# Tuning a Minibinder Against a Redoxin Domain

The target is a redoxin domain-containing protein from Bacteroidota, and the sequence shown may be only one domain of it.

Target sequence: MNTQQKAIPKSQAPALEVKLLNGDTWSLKKQNPDFFTMVIFYRGLHCPLFKKYLEKLNEIQGDLEFKGVNVIAISMDPEVRARKSKMDWNIENVNLGCEMDAETAAKWGLYLSESISPSETPLFSEPGLFLVKPDNELYYANVSSNPWGRPFLPSFVQLMDFLKSSNYPARGEVVQL

Starting 68-residue minibinder: QSLFERFEEEMLEMQLEQLMEDFMEIMMEFRQANENGNSEYSADDLEEALMFYVFEMQDVIRRLRRFQ

Backbone model:
């Protein structure tokens, strides 16, 4: 089946279930954050840029949680590679989801790349960052076809206060012209 | 300068500082990988990452120009 659906703001977020390193299944729909679930799709163990990005996440995750934002970082990596990232990347506080399949990545509108170096898995997703409300409404979407398209995470810590105080609505909801 | 413009400028300045710190750390790891193989990443992978950091820093600098 070929799905054309993307993750669209103001709509229900697509289904998302991934494997955690403890063997449990994590499900987006079962999350009950005070404000948002932040879903970060990262490229995988092969990418030093995401090593540094998730290390910054690890440093500020408590600030995000204090503002009601729970975070998961998800890749298409097999469990063994995600576990190596957890061990090697100094990201002990970061919740990692792994083994996301290509169909799920496509439903979220992520770009996929084939390997061009020995360090890369045969197929992996390029970056994405989403904010999802407790009722599963998608609030924010950022997707890039390349490794440099990742939003600066500390901006979200300060942004949360503005969004709460202003009750600013999700934008980008129009799908057809 | 509006509050939104000041916020954006401050975040871009913080982002640039972070990119510079990350670039320097990866540069040191690249030297170790290139000189003696002492890194979890190949020198080629680290070189690629350094190129992307340069691009990102250039992009942030370009965006900062809007705030004169």
């Amino acid at each position: 089946m070929n799905t054309q659906q993307k993750a669209i703001p103001k709509s229900q977020a697509p289904a998302l279930e991934v494997k955690l390193l403890n063997g449990d299944t994590w499900s987006l729909k079962k999350q009950n954050p005070d404000f948002f679930t932040m879903v970060i799709f990262y490229r995988g163990l092969h990418c030093p840029l995401f090593k540094k990005y998730l290390e910054k996440l690890n440093e500020i995750q408590g600030d995000l949680e204090f503002k009601g934002v729970n975070v998961i970082a998800i890749s298409m990596d097999p469990e063994v590679r995600a576990r190596k990232s957890k061990m090697d990347w100094n990201i002990e506080n970061v919740n990692l989801g792994c083994e996301m399949d290509a169909e799920t990545a496509a439903k979220w509108g992520l770009y996929l790349s084939e390997s061009i170096s020995p360090s890369e898995t045969p197929l992996f997703s390029e970056p994405g960052l989403f904010l999802v409300k407790p009722d599963n409404e998608l609030y924010y979407a950022n997707v890039s076809s390349n490794p440099w398209g990742r939003p600066f995470l500390p901006s979200f810590v300060q942004l949360m206060d503005f969004l709460k105080s202003s009750n600013y609505p999700a934008r980008g909801e129009v799908v057809q012209l | 300068q509006s509050l939104f413009e000041r916020f954006e400028e401050e975040m871009l300045e913080m982002q640039l500082e972070q990119l510079m710190e990350d670039f320097m750390e990866i540069m040191m790891e690249f030297r170790q990988a290139n000189e003696n193989g002492n890194s979890e990443y190949s020198a080629d992978d680290l070189e690629e990452a350094l190129m992307f950091y340069v691009f990102e820093m250039q992009d942030v600098i370009r965006r900062l120009r809007r705030f004169q």

The site on the target combines nonpolar residues, including Pro48, Leu49, Trp148 and Phe152, with the basic side chains of Lys51, Lys52, Lys56 and Arg150. The binder meets it with two helices and their connecting loop.

All structures and effects described here come from structure prediction, with nothing measured experimentally. Each variant is compared with the parent sequence, meaning the best design up to that point.

## The helices and the connecting loop

The first variant combines Q18F, D22S and F52V. In the parent sequence, binder Gln18 hydrogen-bonds to target Lys56 and touches Phe152, binder Asp22 rests against Lys52, and binder Phe52 lies on Leu49, Pro147 and Trp148. Predicted binding is about the same. The new Phe18 reaches target Lys52, Lys56 and Phe152 without the hydrogen bond, Ser22 stays against Lys52, and Val52 loses Pro147. Gains and losses may be cancelling.

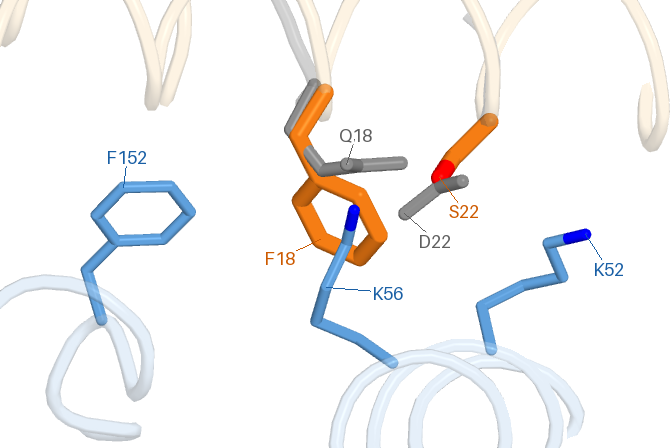
Q18F and D22S beside target Lys52, Lys56 and Phe152, with old side chains in gray, new ones in orange and target residues in blue. These views use one predicted model apiece and draw its polar contacts as dashes; the text counts only contacts that most of the models share.

Y41D replaces a loop tyrosine that touches target Pro48 and hydrogen-bonds to Trp89 and the backbone of Leu45. The calculation shows no clear preference. Binder Asp41 meets target Pro118 instead, while binder Asp45 and Leu46 settle against Pro48, perhaps compensating for the missing ring.

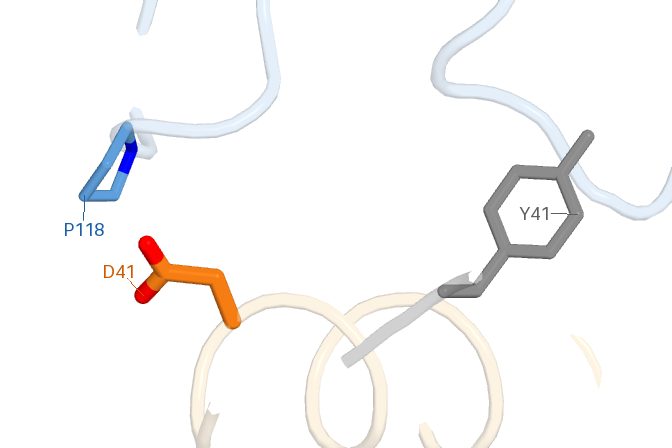
Y41D near target Pro118, with the old binder superimposed on the new pose.

In helix 2, D45Y changes an aspartate that hydrogen-bonds to target Ser119. The modelled interaction gets weaker. The tyrosine touches target His46, Pro48 and Ser117 and hydrogen-bonds to Glu120, but the Ser119 bond disappears and binder Ala49 leaves Pro48. A bulky ring may add contacts of its own while spoiling a neighbor's fit.

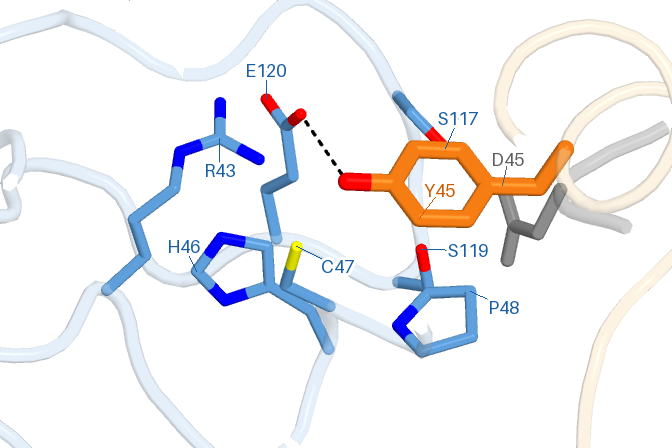
D45Y among target Arg43, His46, Cys47, Pro48, Ser117, Ser119 and Glu120.

## Around target Trp148 and Arg150

F4W, D22Q and E56Y are made together. Binder Phe4 touches target Phe162, Asp22 touches Lys52, and Glu56 lies against Trp148 while forming a salt bridge with Arg150. The calculation strongly disfavors this variant. The binder can no longer be placed reliably, so its new contacts are unknown. Loss of the salt bridge is a plausible cause, although the other mutations may contribute.

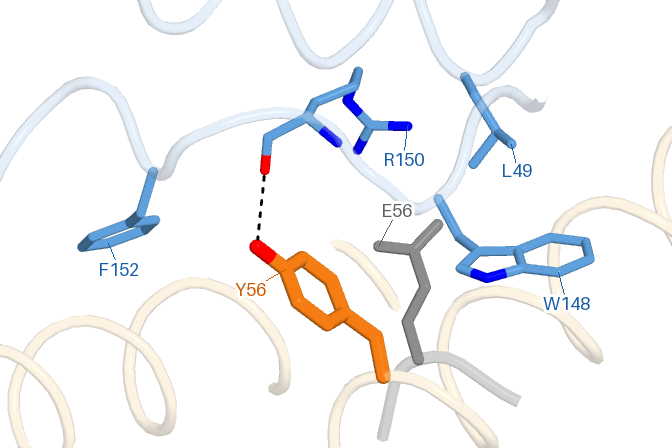
E56Y with target Leu49, Trp148, Arg150 and Phe152.

Another variant carries M14F, Y41V and F52I, at positions that contact target Phe152, the Pro48 region and the Trp148 patch, respectively. Predicted binding is essentially unchanged. Binder Phe14 adds target Pro154, Val41 makes no lasting contact, and Ile52 keeps Leu49 and Trp148 but loses Pro147. Like valine earlier, a smaller hydrophobic residue seems acceptable at binder position 52, at least in combination.

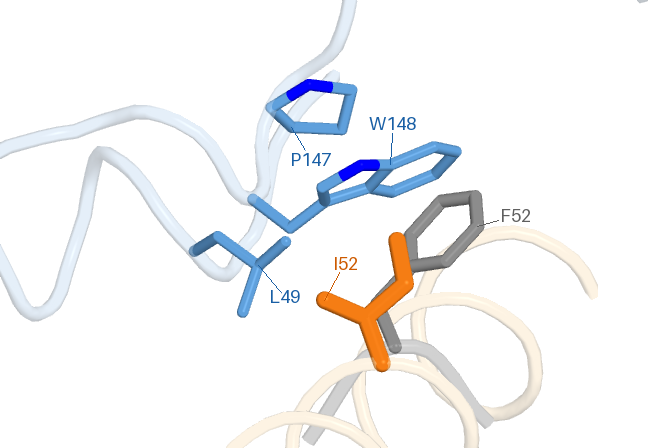
F52I beside target Leu49, Pro147 and Trp148.

E56G removes the binder side chain that meets target Trp148 and Arg150. Predicted binding is weaker. Glycine maintains neither contact, which suggests that the glutamate's packing and charge pairing matter. Its flexible backbone may also loosen helix 2.

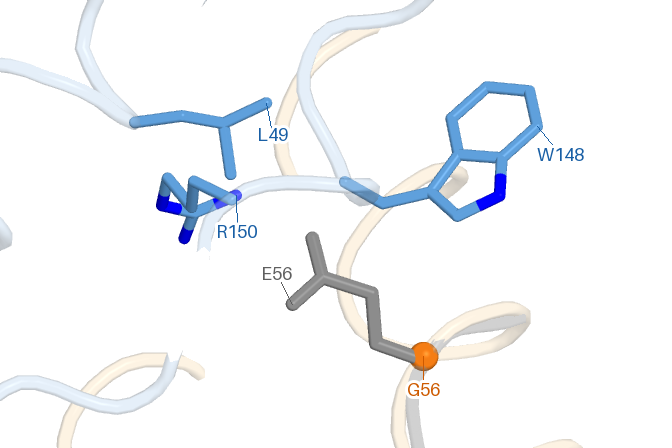
E56G with target Leu49, Trp148 and Arg150.

## Around target Pro48 and Lys51

Y41F deletes only the hydroxyl of the binder tyrosine that hydrogen-bonds to target Leu45 and Trp89. The modelled interaction gets stronger, and this variant becomes the parent sequence. Phe41 nestles among target His46, Cys47, Pro48, Lys51 and Trp89, and binder Glu40 now hydrogen-bonds to Trp89.

A hydroxyl needs well-aligned polar partners, so removing it probably frees the ring to pack more fully. If the hydroxyl offsets the benefit of the ring, that would also explain why the aspartate and valine variants roughly match the tyrosine design.

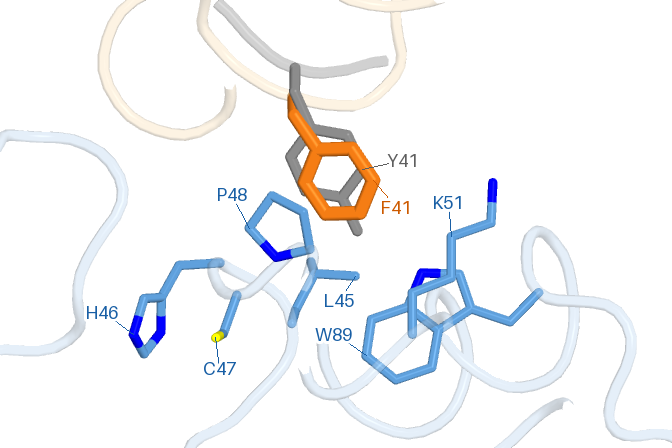
Y41F among target Leu45, His46, Cys47, Pro48, Lys51 and Trp89.

E29D shortens a helix 1 glutamate that only grazes target Lys51. Predicted binding is far weaker, and no dependable arrangement of the complex emerges. The contacts do not explain so large an effect, though aspartate's lower helix propensity may play a part.

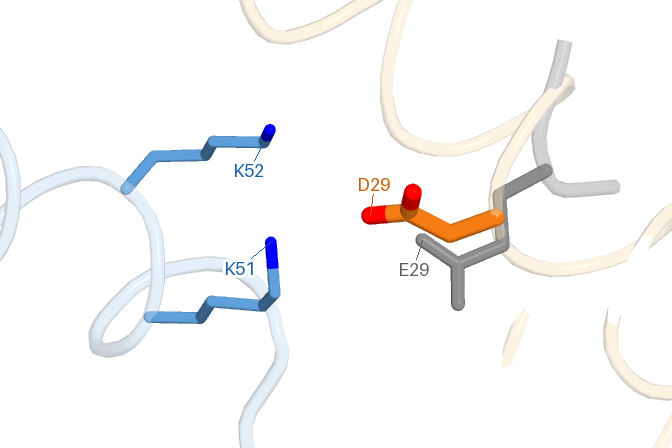
E29D near target Lys51 and Lys52.

## The helical packing surfaces

E56P puts proline in place of the binder glutamate that contacts target Trp148 and Arg150. This mutation is heavily disfavored by the calculation, leaving the binder's position uncertain. Like glycine, proline cannot form the salt bridge. It also lacks a backbone amide hydrogen and tends to kink helices, which may account for the larger penalty.

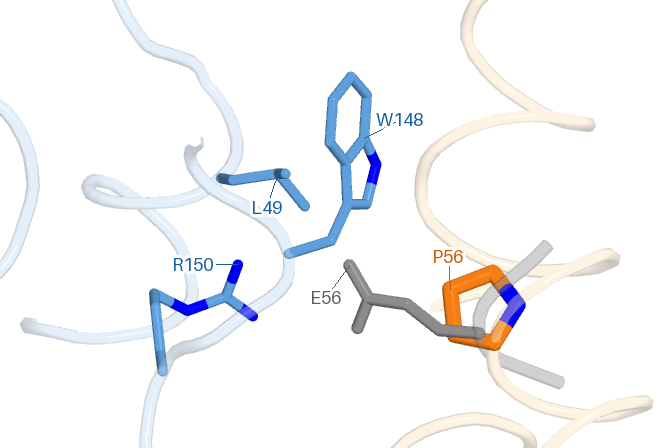
E56P with target Leu49, Trp148 and Arg150.

Near the binder's N terminus, F7S replaces a ring that leans on target Gln158. The modelled interaction holds roughly steady. Ser7 has no persistent partner, but binder Leu3 reaches target Phe162, Arg6 makes a backbone hydrogen bond with Gln158, and Met11 meets Phe152. These neighbors appear to make up the loss.

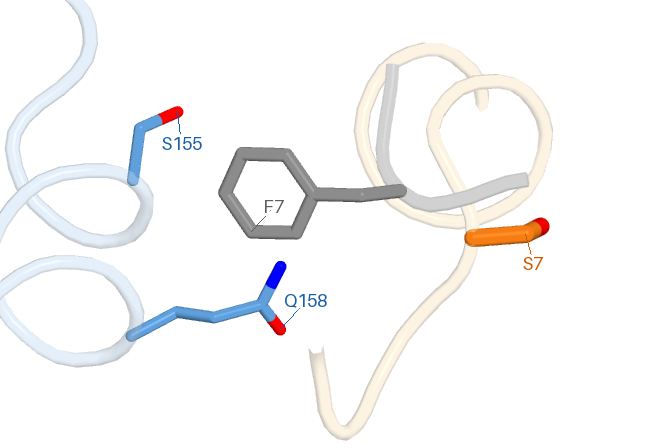
F7S near target Ser155 and Gln158.

F52W enlarges the binder ring lying on target Leu49, Pro147 and Trp148. The calculation disfavors it. Tryptophan touches the same residues, so the contacts alone give no reason. Since variants containing valine or isoleucine are tolerated, the patch may simply have limited room.

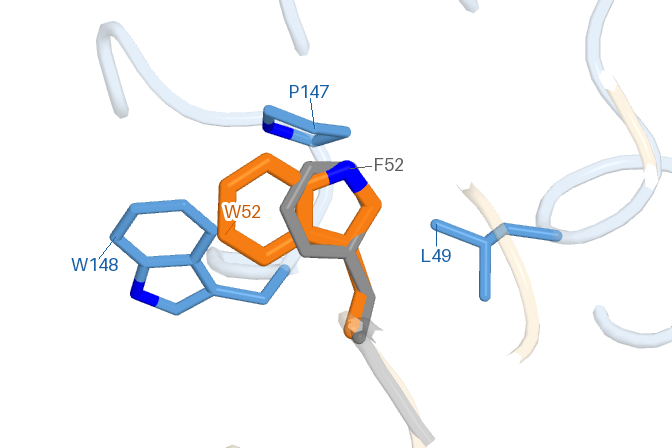
F52W beside target Leu49, Pro147 and Trp148.

## The charged and polar contacts

Q15R, E25R and E29D all alter helix 1. Binder Gln15 touches target Phe152, Glu25 forms a salt bridge with Lys52 while lying near Glu55, and Glu29 brushes Lys51. The modelled interaction gets much weaker, with no trustworthy binding geometry. Arginine at position 25 could repel target Lys52, but E29D already carries a large penalty alone, so neither arginine can be judged here.

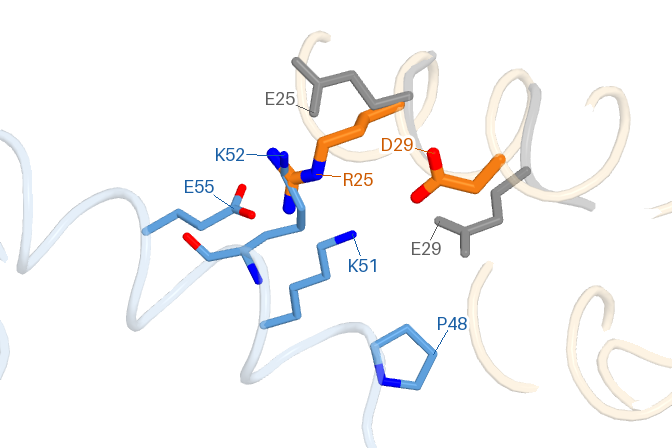
E25R and E29D near target Pro48, Lys51, Lys52 and Glu55, with the variant superimposed on the earlier design's pose.

L19D, D22T and D45Q span both helices. Binder Leu19 makes glancing contact with target Arg150, Asp22 touches Lys52, and Asp45 touches Pro48 and hydrogen-bonds to Ser119. Predicted binding is much weaker. Asp19 has no stable contact, yet Thr22 and Gln45 keep the old partners, and Gln45 adds a hydrogen bond to the backbone of target His46.

Elsewhere, binder Phe41 loses its packing against target Trp89, as does Gln18 against Lys56. Replacing a leucine with a charged residue may disturb how the helices sit, but no single mutation can be blamed.

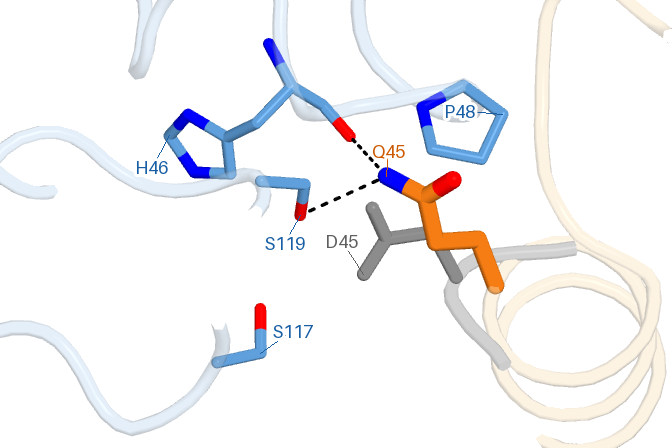
D45Q beside target His46, Pro48, Ser117 and Ser119.

Q15E, E25D and S42P involve helix 1 and the loop. Binder Gln15 touches target Phe152, Glu25 pairs with Lys52 near the like-charged Glu55, and Ser42 has no regular target partner. The calculation favors this variant, which becomes the parent sequence. Glu15 retains Phe152, while Asp25 keeps the salt bridge, lies against Lys52 and is no longer close to Glu55. Pro42 skims target Ser119, and binder Glu56 gains a hydrogen bond to the backbone of target Gly149.

The shorter acid may preserve attraction while easing repulsion, and proline may stiffen the loop. The share belonging to each mutation is unknown.

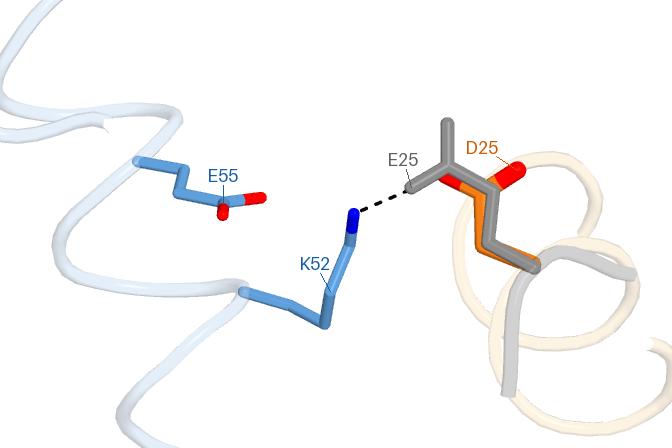
E25D with target Lys52 and Glu55.

I26T, S39G and E40Q are then introduced together. Binder Ile26 rests on target Lys52, Ser39 has no consistent contact, and Glu40 forms a salt bridge with Lys51 and a hydrogen bond with Trp89, close to the acidic Asp88. Predicted binding changes little, so the parent sequence is retained. Thr26 scarcely reaches Lys52, Gly39 remains unengaged, and Gln40 hydrogen-bonds to Lys51 and the Asp88 backbone. Binder Glu29 now pairs with Lys51, possibly replacing the lost salt bridge.

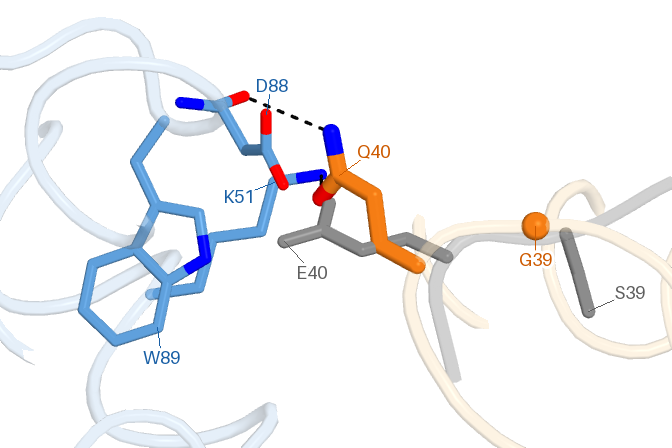
E40Q and S39G near target Lys51, Asp88 and Trp89.

## The interface as a whole

The best design carries Q15E, E25D, Y41F and S42P. Its interface is modelled with confidence, and its predicted binding is far stronger than that of the starting design.

Final sequence: QSLFERFEEEMLEMELEQLMEDFMDIMMEFRQANENGNSEFPADDLEEALMFYVFEMQDVIRRLRRFQ

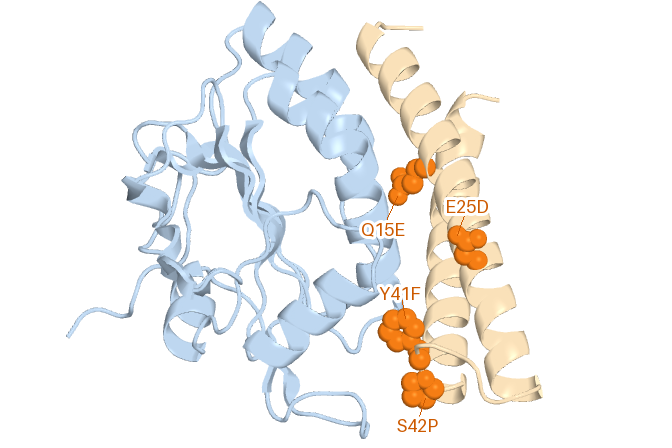
The final complex, with the target in pale blue, the binder in pale orange and side chains that differ from the start as orange spheres.

The predictions favor a binder that covers this target's nonpolar patches and offers acids to its basic residues. Phenylalanine is the preferred residue among those tried at binder position 41, against target Pro48 and Trp89. Binder position 52 suits a hydrophobic side chain no larger than phenylalanine, facing target Leu49 and Trp148. Binder positions 14, 15 and 18 cover target Phe152, whereas the ring at position 7 appears dispensable.

Among the binder's polar positions, the calculations favor glutamate at 56 for target Arg150, aspartate at 45 for Ser119, and an acid at 25 for Lys52, with Asp25 doing best in the company of Glu15 and Pro42. They argue against glycine or proline at 56, tryptophan at 52 and tyrosine at 45. They also argue against aspartate at 29, where a seemingly conservative mutation at the fringe of the interface has a large predicted cost.